Tuning a Minibinder Against a Peroxiredoxin

The target was a thioredoxin-dependent peroxiredoxin, an enzyme that reduces peroxides. Its site combined the start of a helix, exposed hydrophobic side chains on and beside a pair of strands, and loops bearing lysine and arginine.

Target sequence: MVAEGKKAPSFTLPDKDGSKYRLASSEADYTVLFFYPKDNTPGCTIEAKEFSKDINKFKKLNVEVVGVSGGDVDSKVKFAKKHKLKTRLLADKDFKVSQKYGFYGKKSFMGKTFNGIKRSTVILDKNRKVIKVFDRVKPRGHSKEVLEFIRSLTSQ

Starting binder, 65 residues: DQYRFLRRQLDFYRAFRRAMQRELRRYARRGGSRRSRGYRRLEDFLFDAEEFIAQIEFNLEQLQQ

Co-folded model of the target and the binder:
Amino acid sequence: MVAEGKKAPSFTLPDKDGSKYRLASSEADYTVLFFYPKDNTPGCTIEAKEFSKDINKFKKLNVEVVGVSGGDVDSKVKFAKKHKLKTRLLADKDFKVSQKYGFYGKKSFMGKTFNGIKRSTVILDKNRKVIKVFDRVKPRGHSKEVLEFIRSLTSQ
Amino acid sequence: DQYRFLRRQLDFYRAFRRAMQRELRRYARRGGSRRSRGYRRLEDFLFDAEEFIAQIEFNLEQLQQ
Repeated sequence: MVAEGKKAPSFTLPDKDGSKYRLASSEADYTVLFFYPKDNTPGCTIEAKEFSKDINKFKKLNVEVVGVSGGDVDSKVKFAKKHKLKTRLLADKDFKVSQKYGFYGKKSFMGKTFNGIKRSTVILDKNRKVIKVFDRVKPRGHSKEVLEFIRSLTSQ
Repeated sequence: DQYRFLRRQLDFYRAFRRAMQRELRRYARRGGSRRSRGYRRLEDFLFDAEEFIAQIEFNLEQLQQ
């Protein structure tokens, strides 16, 4: 499980554009990894659209924004096309990266349980040091929350 | 059978989702802001319902392989 002040695990996952995304090769000053439960559900759509709306603001701060969820690359392509999403969207088909980060496990709804990605966001610096973990993320307003946090780091 | 059980669960939670969607609209019409804490809490609960419904839909699909 990732923890603030510690180095995050590296990974390589396929991106919606058919390329491989390798976290260890990122040259951004900060990387925002947002882990979301499932493509095309309303909450995940809102979250991904808000990050896409803010993408140029992140770029101006030299911040990379990367979405991670289960499913295959085709699912990511369709999700991005339908909603005109502008972030990287990575296919963690077997949930191995989500598990390694500690964001996959038992969830409940009205007393029923199932396994899935727990909506979470982690901010890494250029050395993959964990700067901030947002757990139990609520979709609406989260992109602004992340952006404001990063701005507070860079306004020193 | 398993298919019939999951189908009944799906129908129940889809009806529940429709009721929650109506409550969100009613809340906004009664002067509640879409930015209010009350609206956002109902909305977040609806997001969780949608994720659970999607899980039931996936499980039904697996039974029909």

The binder's second helix made most of the starting contacts, while its first reached target F109 and M110. Nothing was measured: all structures and outcomes here were computed predictions. Each candidate was made from, and compared with, the best design so far, called the template.

The first candidate, D44R, was predicted to engage the target far more weakly. In the second helix, binder D44 had rested against target K138; with arginine, no reliable bound arrangement emerged. A long, positive side chain probably suited this spot beside a lysine poorly.

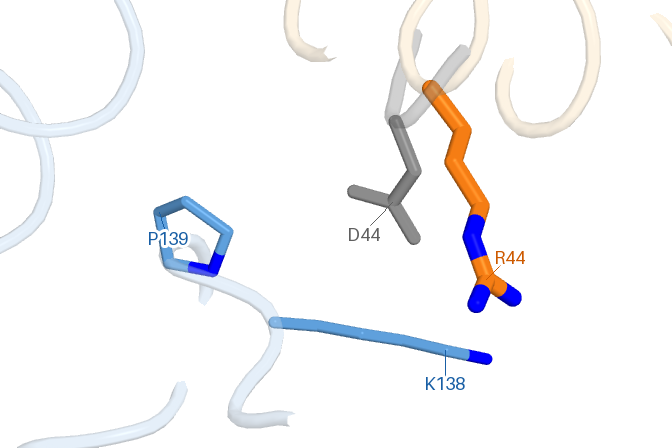
D44R near target K138 and P139, with the old side chain gray, the new one orange and target residues blue. Dashes in these pictures mark polar contacts in a single prediction; the text follows the consensus of the predictions, so the two can differ.

For E50F, also in the second helix, the predicted verdict was improved binding. Both side chains lay against target P42, but an aromatic ring plausibly made a better partner for the nonpolar proline than a carboxylate did. Although binder D44 slipped away from target K138, this candidate became the template.

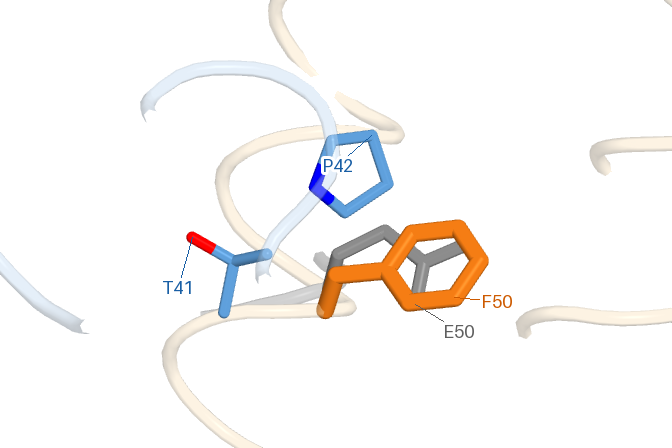
E50F beside target T41 and P42.

D44A + F45L sent predicted affinity sharply down. Binder F45 had covered target F109 and M110, whereas leucine only grazed F109, and alanine at 44 made no lasting contact. The first helix gained contacts with the same patch, but binder F52 lost target K112. The smaller side chain at 45 may have mattered, though neither swap was tested alone.

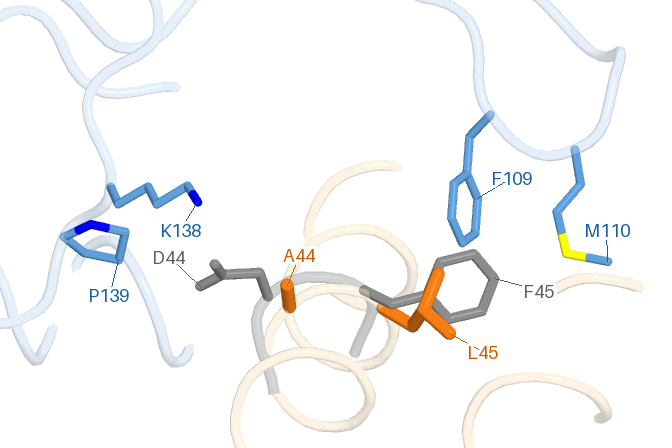
F45L and D44A with target F109, M110, K138 and P139.

The D44E + F47L + E51I + Q55K variant showed greatly reduced binding in the model. Binder F47 had spanned target P42, G43, I46 and P139; leucine reached only P42 and G43. Isoleucine at 51 gave up salt bridges to target K107 and R119. E44 met target K138 and K55 stayed on target F114, so the losses at 47 and 51 were the likelier causes.

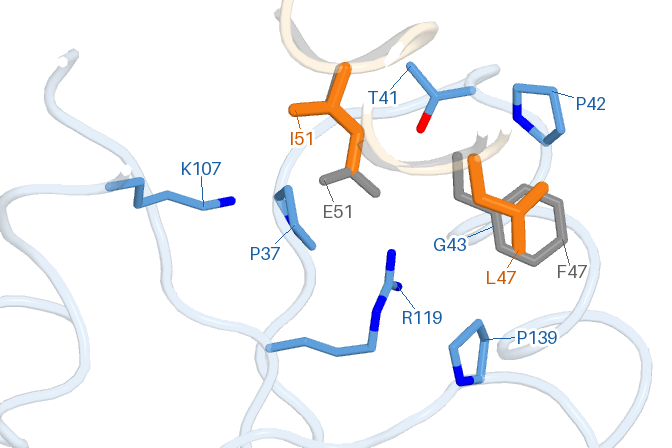
E51I and F47L among target P37, P42, G43, K107, R119 and P139.

Applied to the template, Q9E + F58E was predicted to be beneficial. Binder Q9, in the first helix, had only brushed target K112, as F58, in the second, had brushed target K38. Each glutamate now formed a salt bridge with its lysine, and binder Q55 gained a hydrogen bond to K38. Complementing these positive charges probably helped, though the credit could not be divided. Both swaps joined E50F in the template.

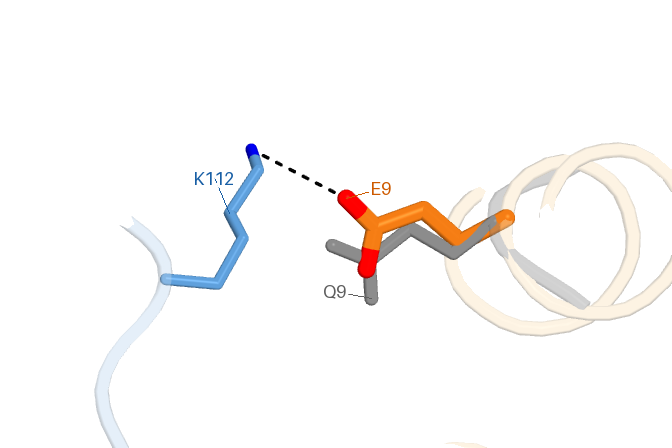
Q9E beside target K112.

With E43L + D44F + A49D + A54P, modelled engagement fell steeply. No dependable complex was obtained, so only the old contacts offered clues. Leucine could not keep binder E43's salt bridge to target R140, and aspartate put a charge where A49 had met target F109. Proline, which disrupts helical hydrogen bonding, replaced an alanine lying against target K38.

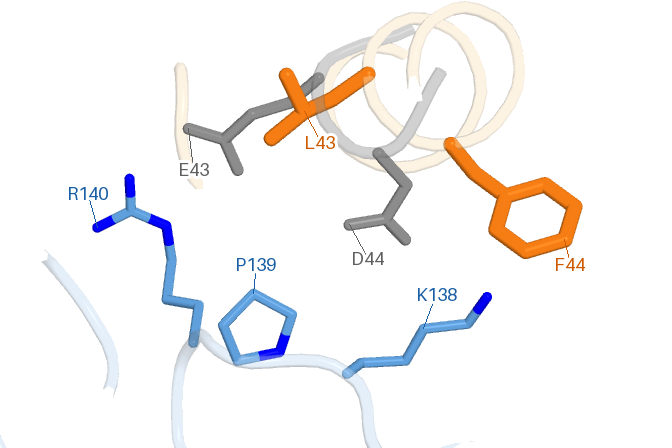
D44F and E43L, laid onto the earlier design's pose, near target K138, P139 and R140.

The computed verdict on Y13D + L63V was much weaker binding. Binder Y13, in the first helix, had lain across target F109 and M110; aspartate instead formed a salt bridge with target K112. Binder Q55 also lost its hold on target K38. Position 63 stayed clear of the target with either side chain.

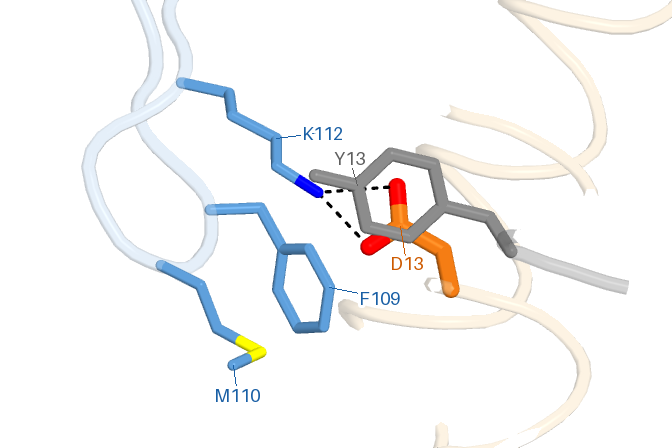
Y13D with target F109, M110 and K112.

Y13D alone lowered predicted affinity, though less severely. Again the ring's contacts with target F109 and M110 were traded for a salt bridge to K112. Isolating the swap suggested that covering the hydrophobic patch was worth more than another charge pair with a lysine already served by binder E9.

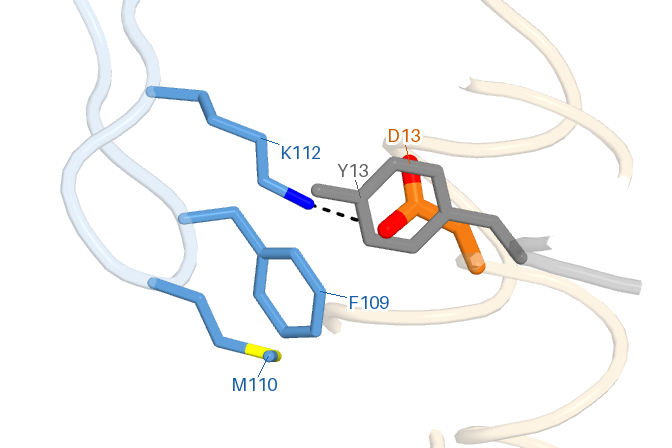
Y13D as a single swap, near target F109, M110 and K112.

The F5R + A49V variant was modelled as binding far less well. Binder F5 had made no consistent contact, while arginine brought a like charge close to target K112. Valine kept position 49 on target F109, but its branching near the backbone generally suits helices poorly. Binder Y13 also lost F109, and Q55 its hydrogen bond to target K38. Neither swap could be singled out.

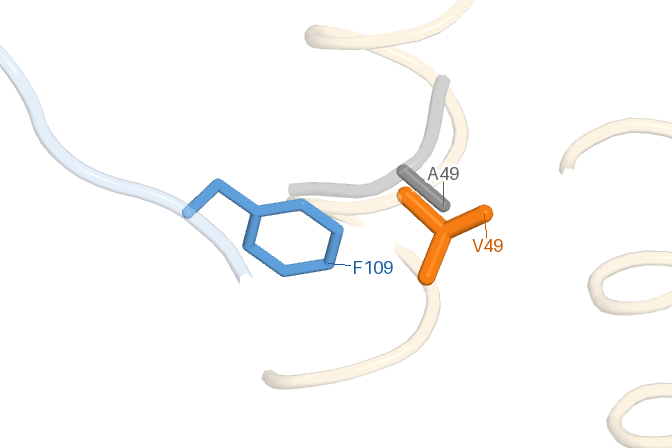
A49V beside target F109.

E9P + Y13F + F16M + F47N was predicted to be strongly detrimental. Proline removed binder E9's salt bridge to target K112 and probably strained the first helix. Asparagine at 47 retained only target G43, leaving P42, I46 and P139 uncovered, and binder E51 lost its bridge to target K107. F13 and M16 both contacted target F109 and M110, evidently without making up the difference.

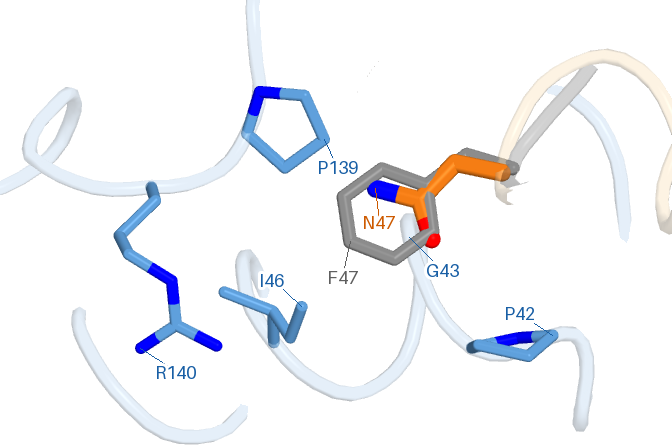
F47N with target P42, G43, I46, P139 and R140.

For R40A + E43Q + A49E + E51I, predicted engagement dropped a long way, and no trustworthy placement was found. Removing binder R40 might have eased repulsion with target R140. However, the swaps at 43 and 51 removed the acids that had paired with target R140, K107 and R119, while E49 put a charge beside the nonpolar target F109.

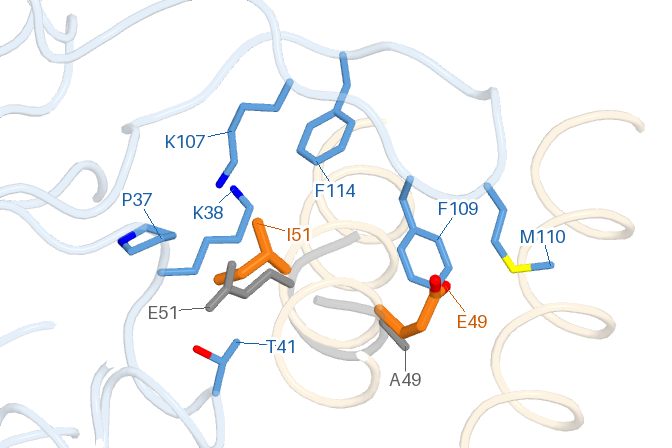
E51I and A49E, laid onto the earlier design's pose, near target P37, K107, F109 and M110.

The modelled verdict for F5R + D44N + E51Y + Q64L was steady binding. Tyrosine at 51 lost the salt bridges but lay against target P37, K38 and K107. N44 settled on target K138, and binder Y13 gained hydrogen bonds to the backbone of target F109 and M110. R5 again approached target K112, and position 64 stayed out of contact. Gains and losses may have cancelled, so neither an arginine at 5 nor losing the acid at 51 was necessarily ruinous. The template was retained.

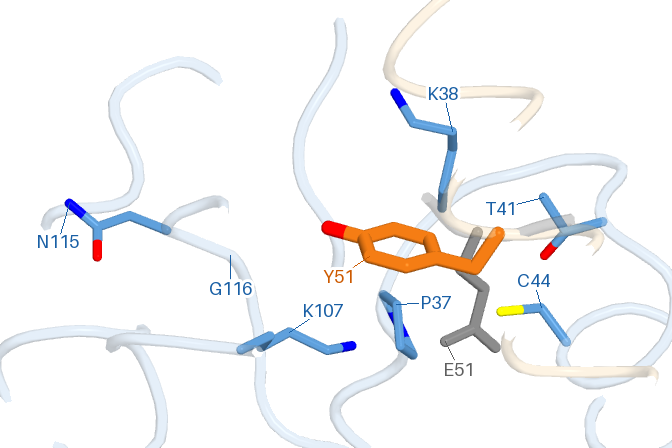
E51Y among target P37, K38, T41 and K107.

D48E left predicted affinity essentially flat. Both acids rested on target F109 in the middle of the binder's second helix, and the extra methylene brought no new partner. The swap was not adopted here.

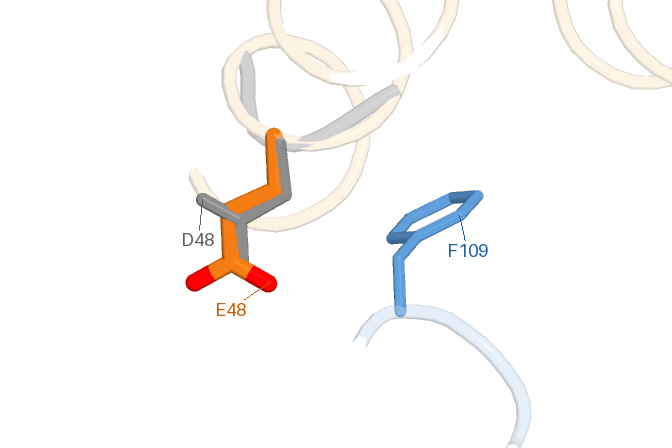
D48E beside target F109.

The E9W + F16I + E43F + A49M variant showed much poorer computed binding. Aromatic rings at 9 and 43 abolished the salt bridges to target K112 and R140, and isoleucine at 16 hardly reached target M110. Methionine at 49 contacted both target F109 and M110, but binder Y13 lost F109 and F47 lost target P139. Added hydrophobic bulk apparently could not offset these combined losses.

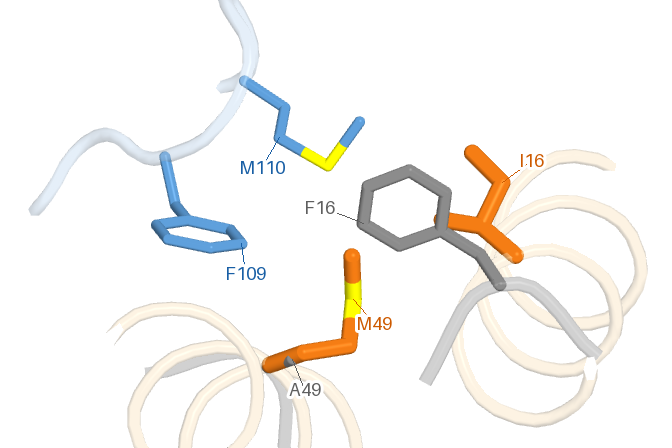
A49M and F16I with target F109 and M110.

On this template, D44N + D48E + A49L + L63V was predicted to help binding. N44 rested on target K138, which aspartate had only skimmed. E48 and L49 kept contact with target F109, and V63 remained away from the interface. Leucine, nonpolar and comfortable in a helix, may have fitted F109 better than alanine, but no variant isolated it. Binder Y13 lost F109 and E51 lost its bridge to target K107, so the contacts did not fully explain the gain. This became the template.

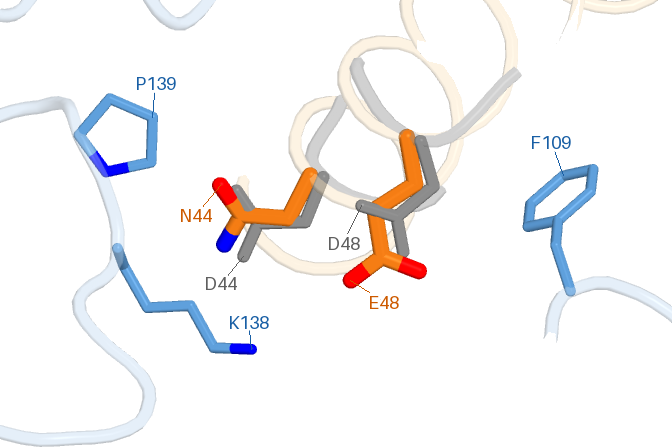
D44N and D48E with target F109, K138 and P139.

With F12Y, predicted engagement was comparable to the template's. Neither ring at this first-helix position kept contact with the target, so the added hydroxyl presumably had nothing to offer. The swap was left out.

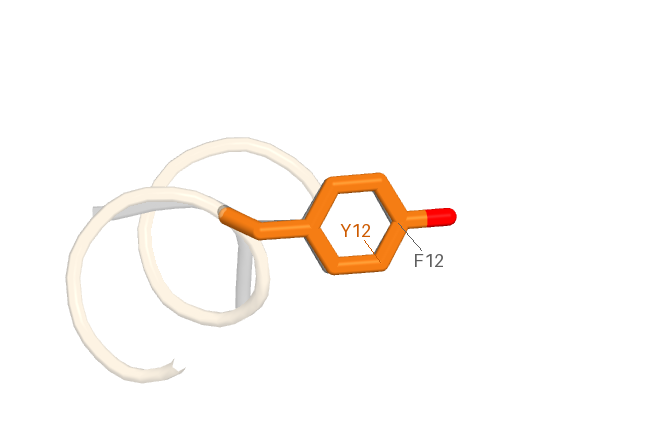
F12Y, with no target residue close enough to be drawn.

The best design overall carried Q9E + D44N + D48E + A49L + E50F + F58E + L63V. It was predicted to bind far better than the start, with a confidently modelled interface.

Final binder: DQYRFLRRELDFYRAFRRAMQRELRRYARRGGSRRSRGYRRLENFLFELFEFIAQIEENLEQVQQ

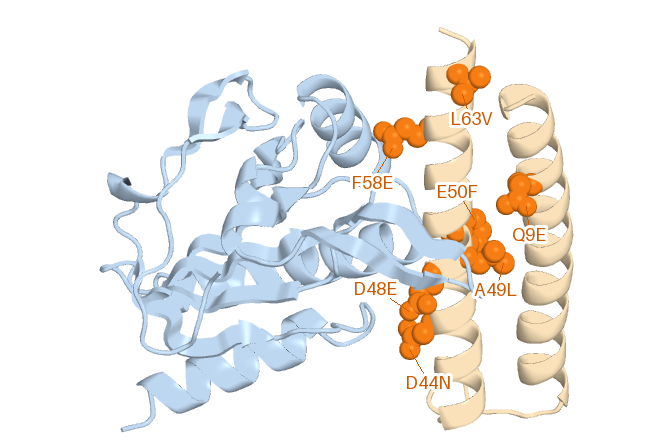
The final complex, with the target pale blue, the binder pale orange and side chains that differ from the start as orange spheres.

Against this target, the predictions favored a hydrophobic center bordered by acids. Binder F47 and F50 covered the area around target P42, while Y13, F16, F45, L49 and F52 covered the patch formed by target F109, M110 and F114. Single swaps supported aromatic rings at 13 and 50; the case for rings at 45 and 47, and for leucine at 49, rested on combined swaps.

Around that center, the predictions favored binder glutamates at 9, 43, 51 and 58, facing target K112, R140, R119 and K38 respectively, although tyrosine at 51 was tolerated in one combination. At 44, beside target K138, a compact polar residue such as asparagine or aspartate was suitable, and 48 accepted either acid. The clearest things to avoid were arginine at 44 and trading the ring at 13 for an acid. Less directly, the predictions argued against shrinking F45 or F47, putting a charge at 49, or placing proline in either helix.